# Designing a minibinder around a helix-start threonine

A threonine at the start of a helix is the landmark of this site, offering a partner both its side-chain hydroxyl and its backbone for hydrogen bonding. It belongs to the target, a putative Se/S carrier protein-like domain-containing protein from Gemmatimonadota. Every structure here is computed, and every verdict on binding comes from a prediction about the interface, with nothing measured.

The target sequence, possibly a single domain of the protein: MSEATAELLFTFDTTHMALWAEDTARERSIPAEIVPAPPESKAKCGLALRMAAKRADELSAALHEEGVRFSTYEGSTR

The starting minibinder, 90 residues long: DKEIKRRFYIENKEAKLRIEFEFINGILYLSVYDNGELIMYLKMREMRNRELMKKILMSFFKEALELVGLDDEEFYEEIKKIADEIISLL

Predicted complex (target, then binder):
Amino acid sequence: MSEATAELLFTFDTTHMALWAEDTARERSIPAEIVPAPPESKAKCGLALRMAAKRADELSAALHEEGVRFSTYEGSTR
Amino acid sequence: DKEIKRRFYIENKEAKLRIEFEFINGILYLSVYDNGELIMYLKMREMRNRELMKKILMSFFKEALELVGLDDEEFYEEIKKIADEIISLL
């Protein structure tokens, strides 16, 4: 039995966008955590927002509504 | 009731960054000026997780260095010292 506990990272161009995304997730009751962005993600900003992959579409839609630009990264999140 | 104001400088022959830090009512305010012109601003609530707060400060300061072309490793050591000092003041 394989639990669907996959995580992904939202990455951003600036610290402001990362903090804005975290606030948006909080407002929508979407669990997410600011973490250092892995170098392999090639994110311009050194911060990423880690969350469960199953909620990613929810956050993506909310960030699009807010005008927050982001990318996603599915590499190692450990 | 804690209010803190500090000013930091990072410079070479071509660029002078001035970083203004204020802490008022639990909120950090950071402004970065390039030769007198405001180029970056951050407002954030104080966090109990000081390690995470330092990472956020480092990310912000690295962006400022890159924006003005001071993204050499010697300047990364300078922003580490500034971030550590800000954390120590809280």

The threonine is target T15. From the binder's first helix, S59 and E63 hydrogen-bond to it, F60 makes a backbone hydrogen bond with it, and E63 also rests against target T14. Along the same helix, L52 meets target I34, K55 meets target P36, and I56 lies against target L19 and L47. Binder L42, on the fourth strand, also touches L19.

Each variant is made from, and compared with, the working design, meaning the best one so far.

## The first helix, facing target T15 and I34

With the binder edit E63D, predicted binding is reduced. Glutamate hydrogen-bonds to both the backbone and side chain of target T15, whereas the aspartate variant cannot be placed reliably on the target. The charge is the same, so losing a methylene of reach is a plausible cause.

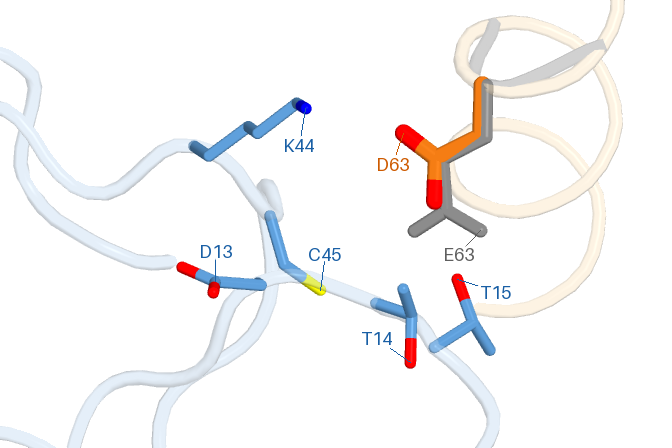
Binder edit E63D laid onto the earlier pose, with the old side chain gray, the new one orange, and target D13, T14, T15, K44 and C45 blue. Here and below, any dashes link polar atoms that lie close in one sampled model; only those that persist from model to model count as bonds in the text.

E63Y comes out behind in the prediction. Tyrosine has length and a hydroxyl, but its neutral ring probably cannot stand in for a carboxylate at target T15. The modelled complex is too uncertain to show its contacts.

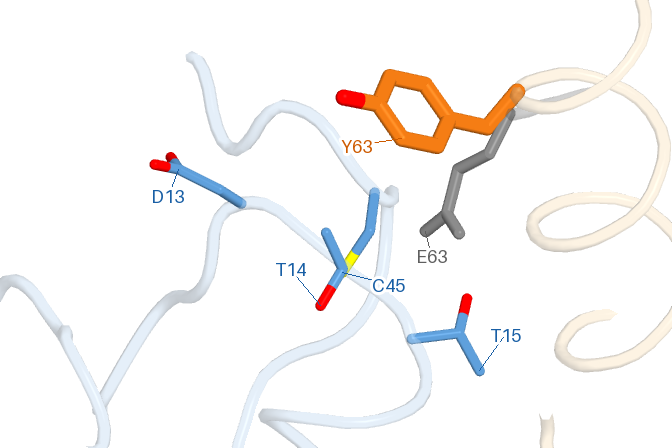
Binder edit E63Y beside target D13, T14, T15 and C45.

L52K is predicted to impair binding. Leucine gives target I34 a nonpolar partner, and with lysine the binder's placement becomes uncertain. This particular design may depend on that hydrophobic contact, though there are no dependable new contacts to test the idea.

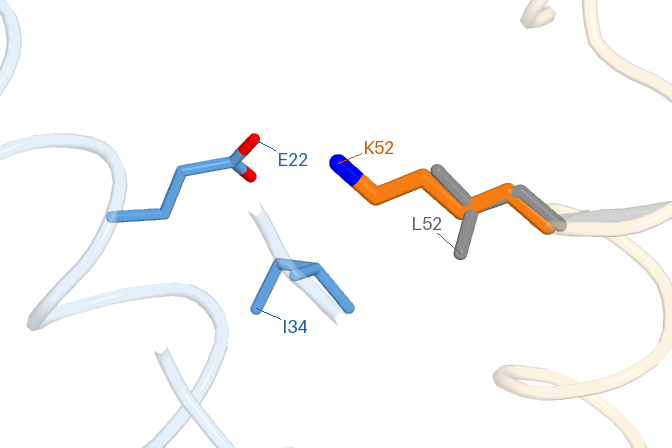
Binder edit L52K laid onto the earlier pose, near target E22 and I34.

For E63M, predicted affinity is lower. Methionine is long and flexible like glutamate, but lacks the oxygens that accept hydrogen bonds from target T15. That may be why no trustworthy arrangement of the complex emerges.

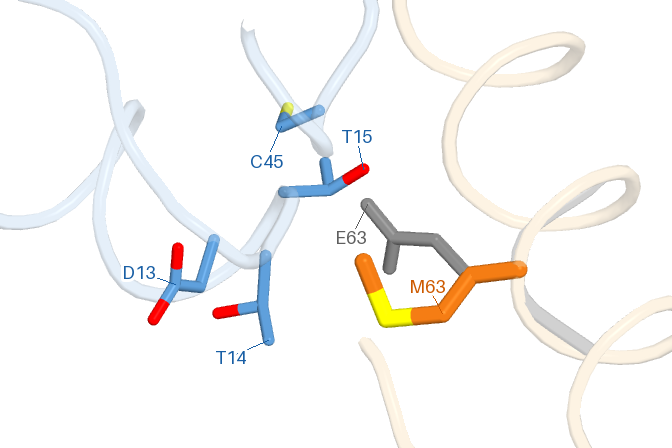
Binder edit E63M laid onto the earlier pose, near target D13, T14, T15 and C45.

## The first strand and the patch around target P36

E3R leaves predicted binding unchanged. This reverses a charge on the binder's first strand, where neither side chain keeps in contact with the target. The starting sequence remains the working design.

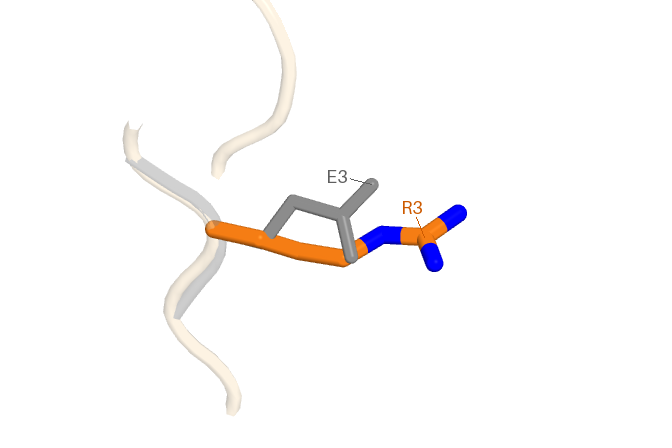
Binder edit E3R, with the old binder laid onto the new pose and no target residue close enough to draw.

With K55L, predicted binding is improved. Lysine touches target P36, while leucine keeps that contact and adds target L47. Both are nonpolar, so a branched hydrocarbon likely suits them better than a chain with a charged tip. K55L joins the working design.

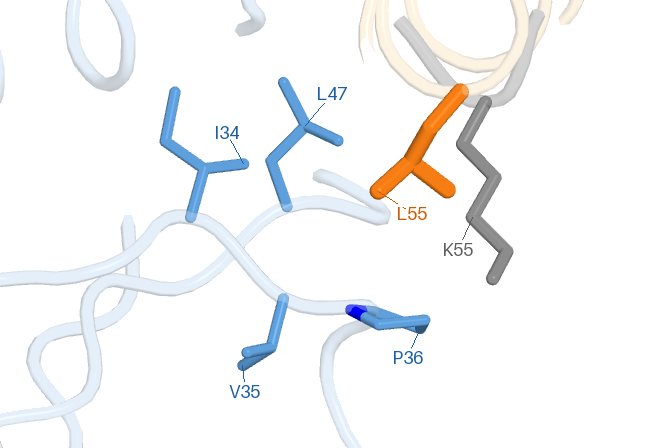
Binder edit K55L beside target I34, V35, P36 and L47.

L55P is predicted to be damaging. Proline still meets target P36 but no longer reaches L47. It also lacks the backbone NH used in helical hydrogen bonding, so strain in the binder's helix may add to the cost.

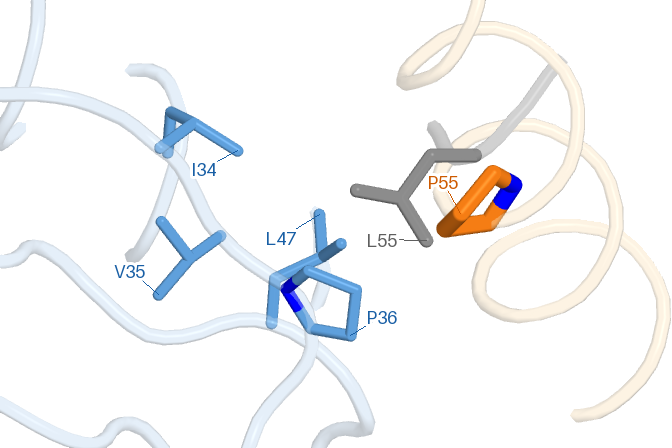
Binder edit L55P beside target I34, V35, P36 and L47.

## The binder's helices and target T15 and L19

With E63L, predicted affinity is far lower. Leucine's side chain cannot reproduce glutamate's hydrogen bonds to target T15, and the binder finds no reliable position. The residue that suits the P36 patch seems poorly matched to this polar spot.

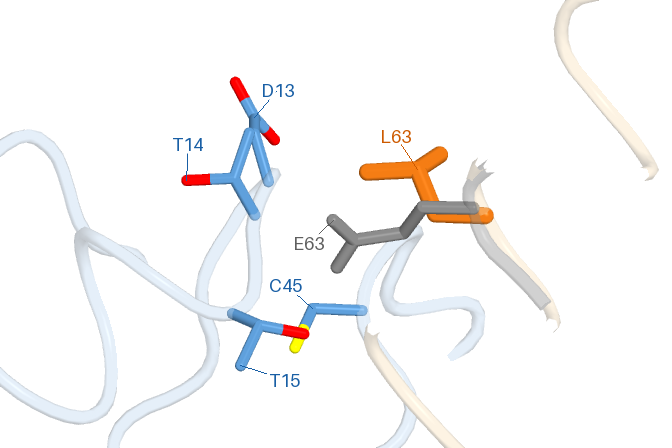
Binder edit E63L laid onto the earlier pose, near target D13, T14, T15 and C45.

I56F comes out behind in the prediction. Phenylalanine keeps isoleucine's contacts with target L19 and L47 and adds A18 and I34. However, binder L42 loses a contact it has in the working design with target T15, and binder L55 parts from target L47. The ring may be making room for itself at its neighbours' expense.

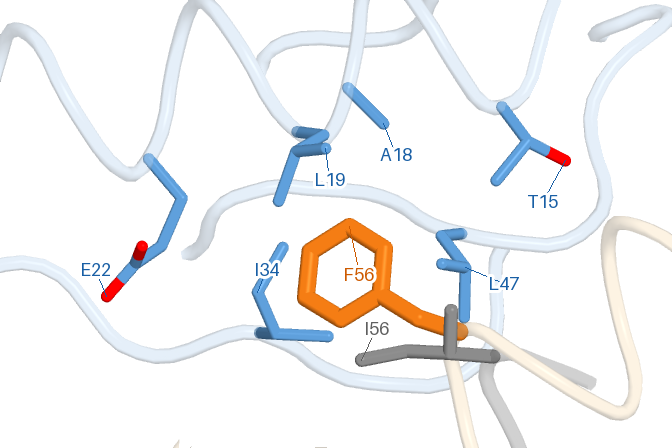
Binder edit I56F among target T15, A18, L19, E22, I34 and L47.

E78K is predicted to be tolerated, with no real gain. Neither residue at this position on the second helix steadily engages the target. Binder F60 loses its packing against target T15, at no evident cost.

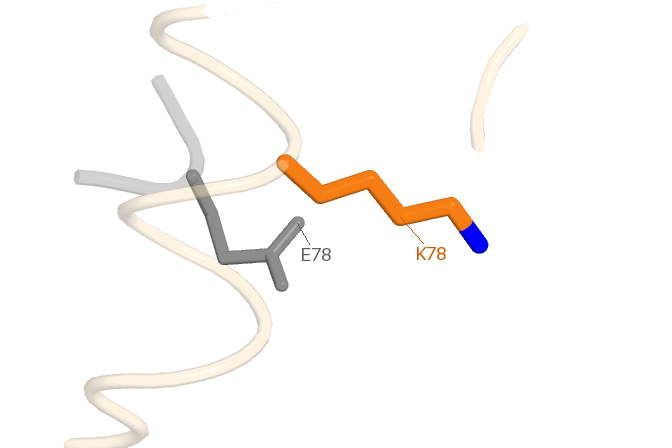
Binder edit E78K, with no target residue close enough to draw.

F60S reduces predicted binding. In the working design, F60 both lies against target T15 and makes a backbone hydrogen bond with it, whereas serine only grazes it. Binder L42 also loses touch with T15. Since the previous variant sheds F60's packing harmlessly, the ring may matter more for holding this region in shape.

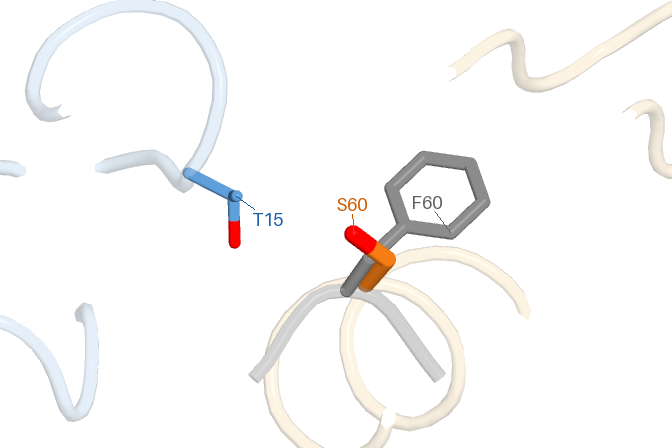
Binder edit F60S beside target T15.

After I56V, predicted binding is unchanged. Valine is one carbon smaller yet still reaches target L19 and L47, which suggests that a compact aliphatic residue is enough here. The working design keeps isoleucine.

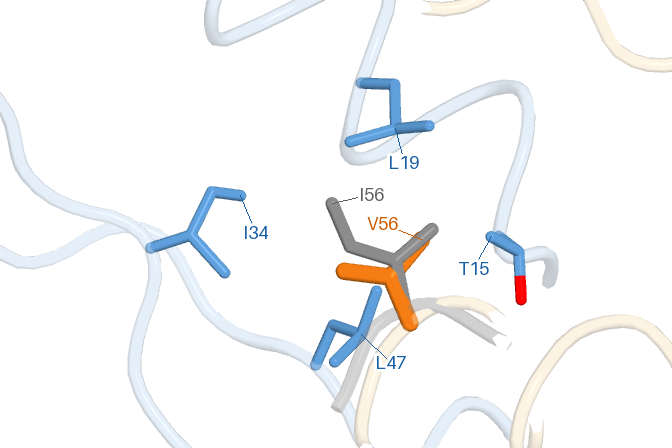
Binder edit I56V among target T15, L19, I34 and L47.

E63K is predicted to impair binding severely. The arrangement with glutamate bonded to target T15 gives way to an uncertain complex. The start of a helix exposes backbone NH groups and generally favors negative charge, so lysine probably offers the opposite of what fits.

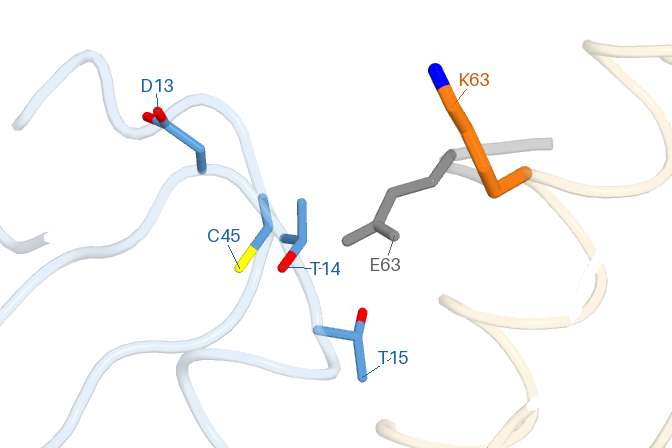
Binder edit E63K beside target D13, T14, T15 and C45.

## The loop near target E22 and the third strand

With M47R, predicted affinity is far higher. Binder position 47, distinct from target L47, lies in a loop where methionine has no lasting contact with the target. Arginine forms a salt bridge with target E22. That attraction appears to outweigh both the nearby positive charge of target R26 and the loss of contact between binder I56 and target L47. M47R is carried forward alongside K55L.

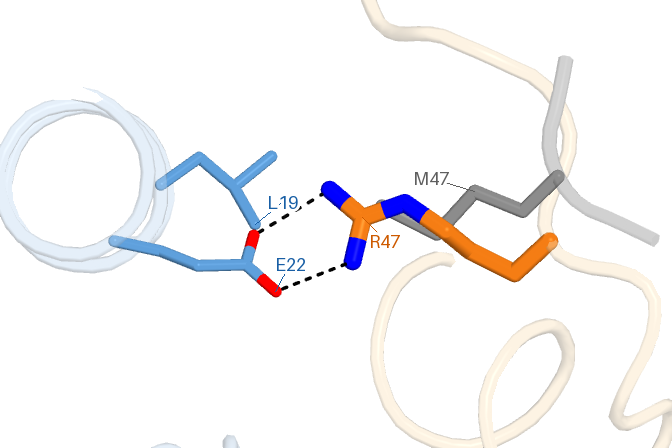
Binder edit M47R beside target L19 and E22.

Y29F comes out level in the prediction and is not kept. It removes a hydroxyl from the binder's third strand, where neither ring makes consistent contact with the target.

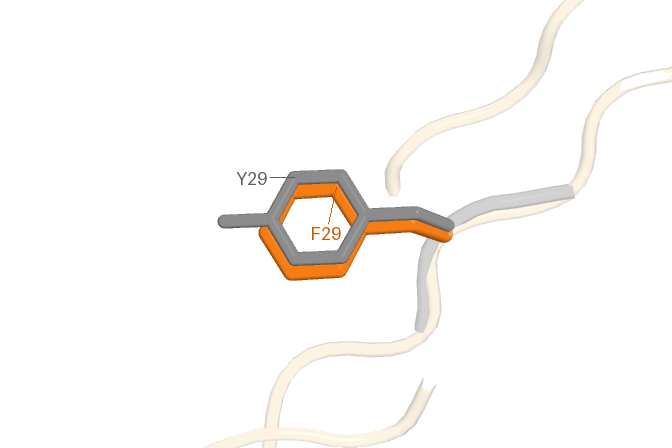
Binder edit Y29F, with no target residue close enough to draw.

## Along the first helix, from target T15 to P36

E63S greatly reduces predicted binding. Serine can hydrogen-bond, but it maintains none of glutamate's contacts with target T14 and T15, presumably because it is short and uncharged. Binder L42 also comes away from target L19. Having arginine in the loop does not make up for these losses.

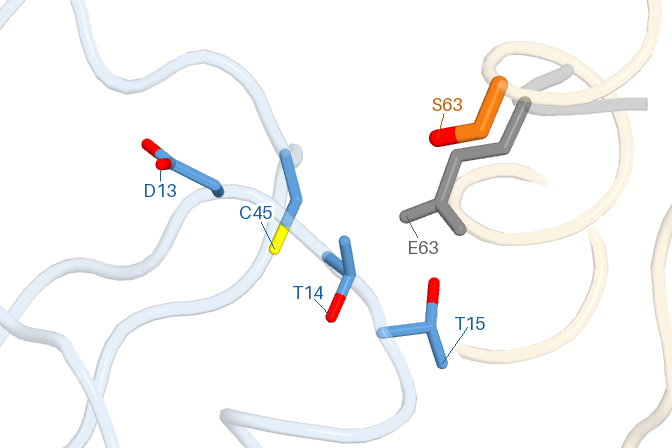
Binder edit E63S beside target D13, T14, T15 and C45.

L52K, made this time in the design carrying L55 and R47, leaves predicted binding unchanged. Lysine retains the contact with target I34 and forms a salt bridge with E22, though it sits near the like charge of target R26. Binder R47 gains a salt bridge with target D23, and target L47 regains binder I56 while losing binder L55.

These shifts may roughly cancel, and the edit is not kept. The same edit is predicted to damage the starting design, so its effect depends on context, although these variants cannot show whether L55, R47 or both make the difference.

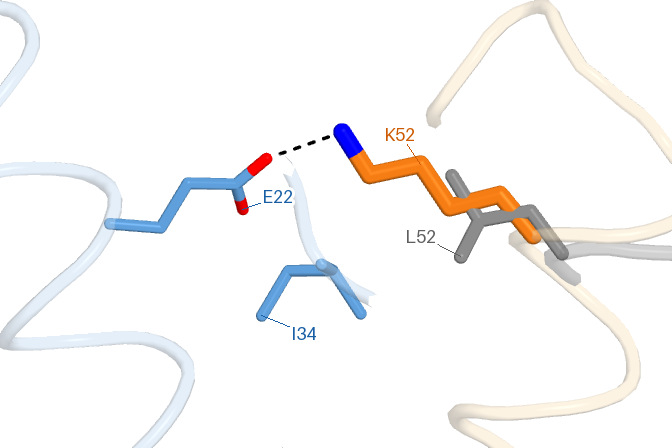
Binder edit L52K beside target E22 and I34.

L55F is predicted to impair binding. In the current working design, leucine touches target V35, P36 and L47. Phenylalanine keeps P36 and L47 but loses V35, while binder I56 recovers target L47. A rigid, flat ring may follow this surface less closely than leucine does.

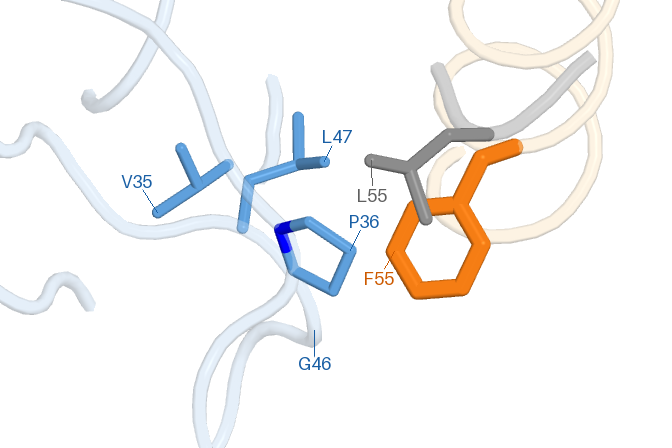
Binder edit L55F beside target V35, P36, G46 and L47.

## The whole interface

The best design overall carries K55L and M47R. Its interface is modelled with confidence, and its predicted binding is greatly improved over the start.

Its sequence: DKEIKRRFYIENKEAKLRIEFEFINGILYLSVYDNGELIMYLKMRERRNRELMKLILMSFFKEALELVGLDDEEFYEEIKKIADEIISLL

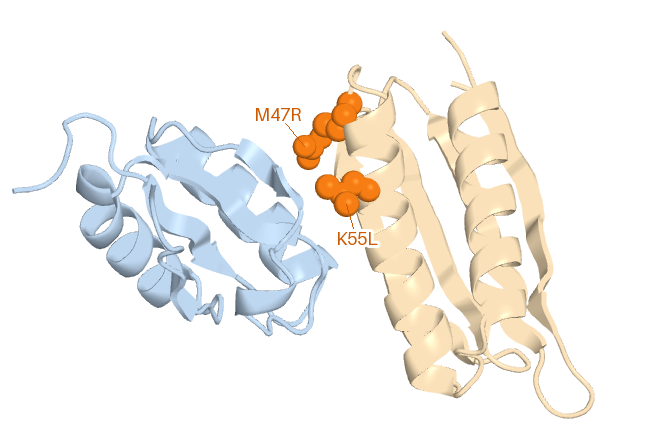
The final complex, with the target pale blue, the binder pale orange, and the side chains changed by M47R and K55L as orange spheres.

At target T15, the predictions favor glutamate at binder position 63, apparently for its combination of reach and hydrogen-bond-accepting carboxylate. Aspartate, serine, tyrosine, methionine, leucine and lysine all fall behind. Nearby, binder F60 is preferred to serine, while S59 supplies a hydrogen bond whose importance is untested.

Across the target's nonpolar surface, they favor moderately sized aliphatic side chains: leucine at binder 55 against target V35, P36 and L47, and isoleucine or valine at binder 56 against target L19. Binder L42 and M44 also cover L19 in the model. At binder 52, facing target I34, leucine is the safer choice, since lysine is tolerated only in the later design.

At target E22, they favor arginine reaching from binder position 47, whereas the edits away from the interface offer no predicted gain. The changes to avoid, on these predictions, are phenylalanine at 55 or 56, proline at 55, serine at 60, and giving up the glutamate at 63.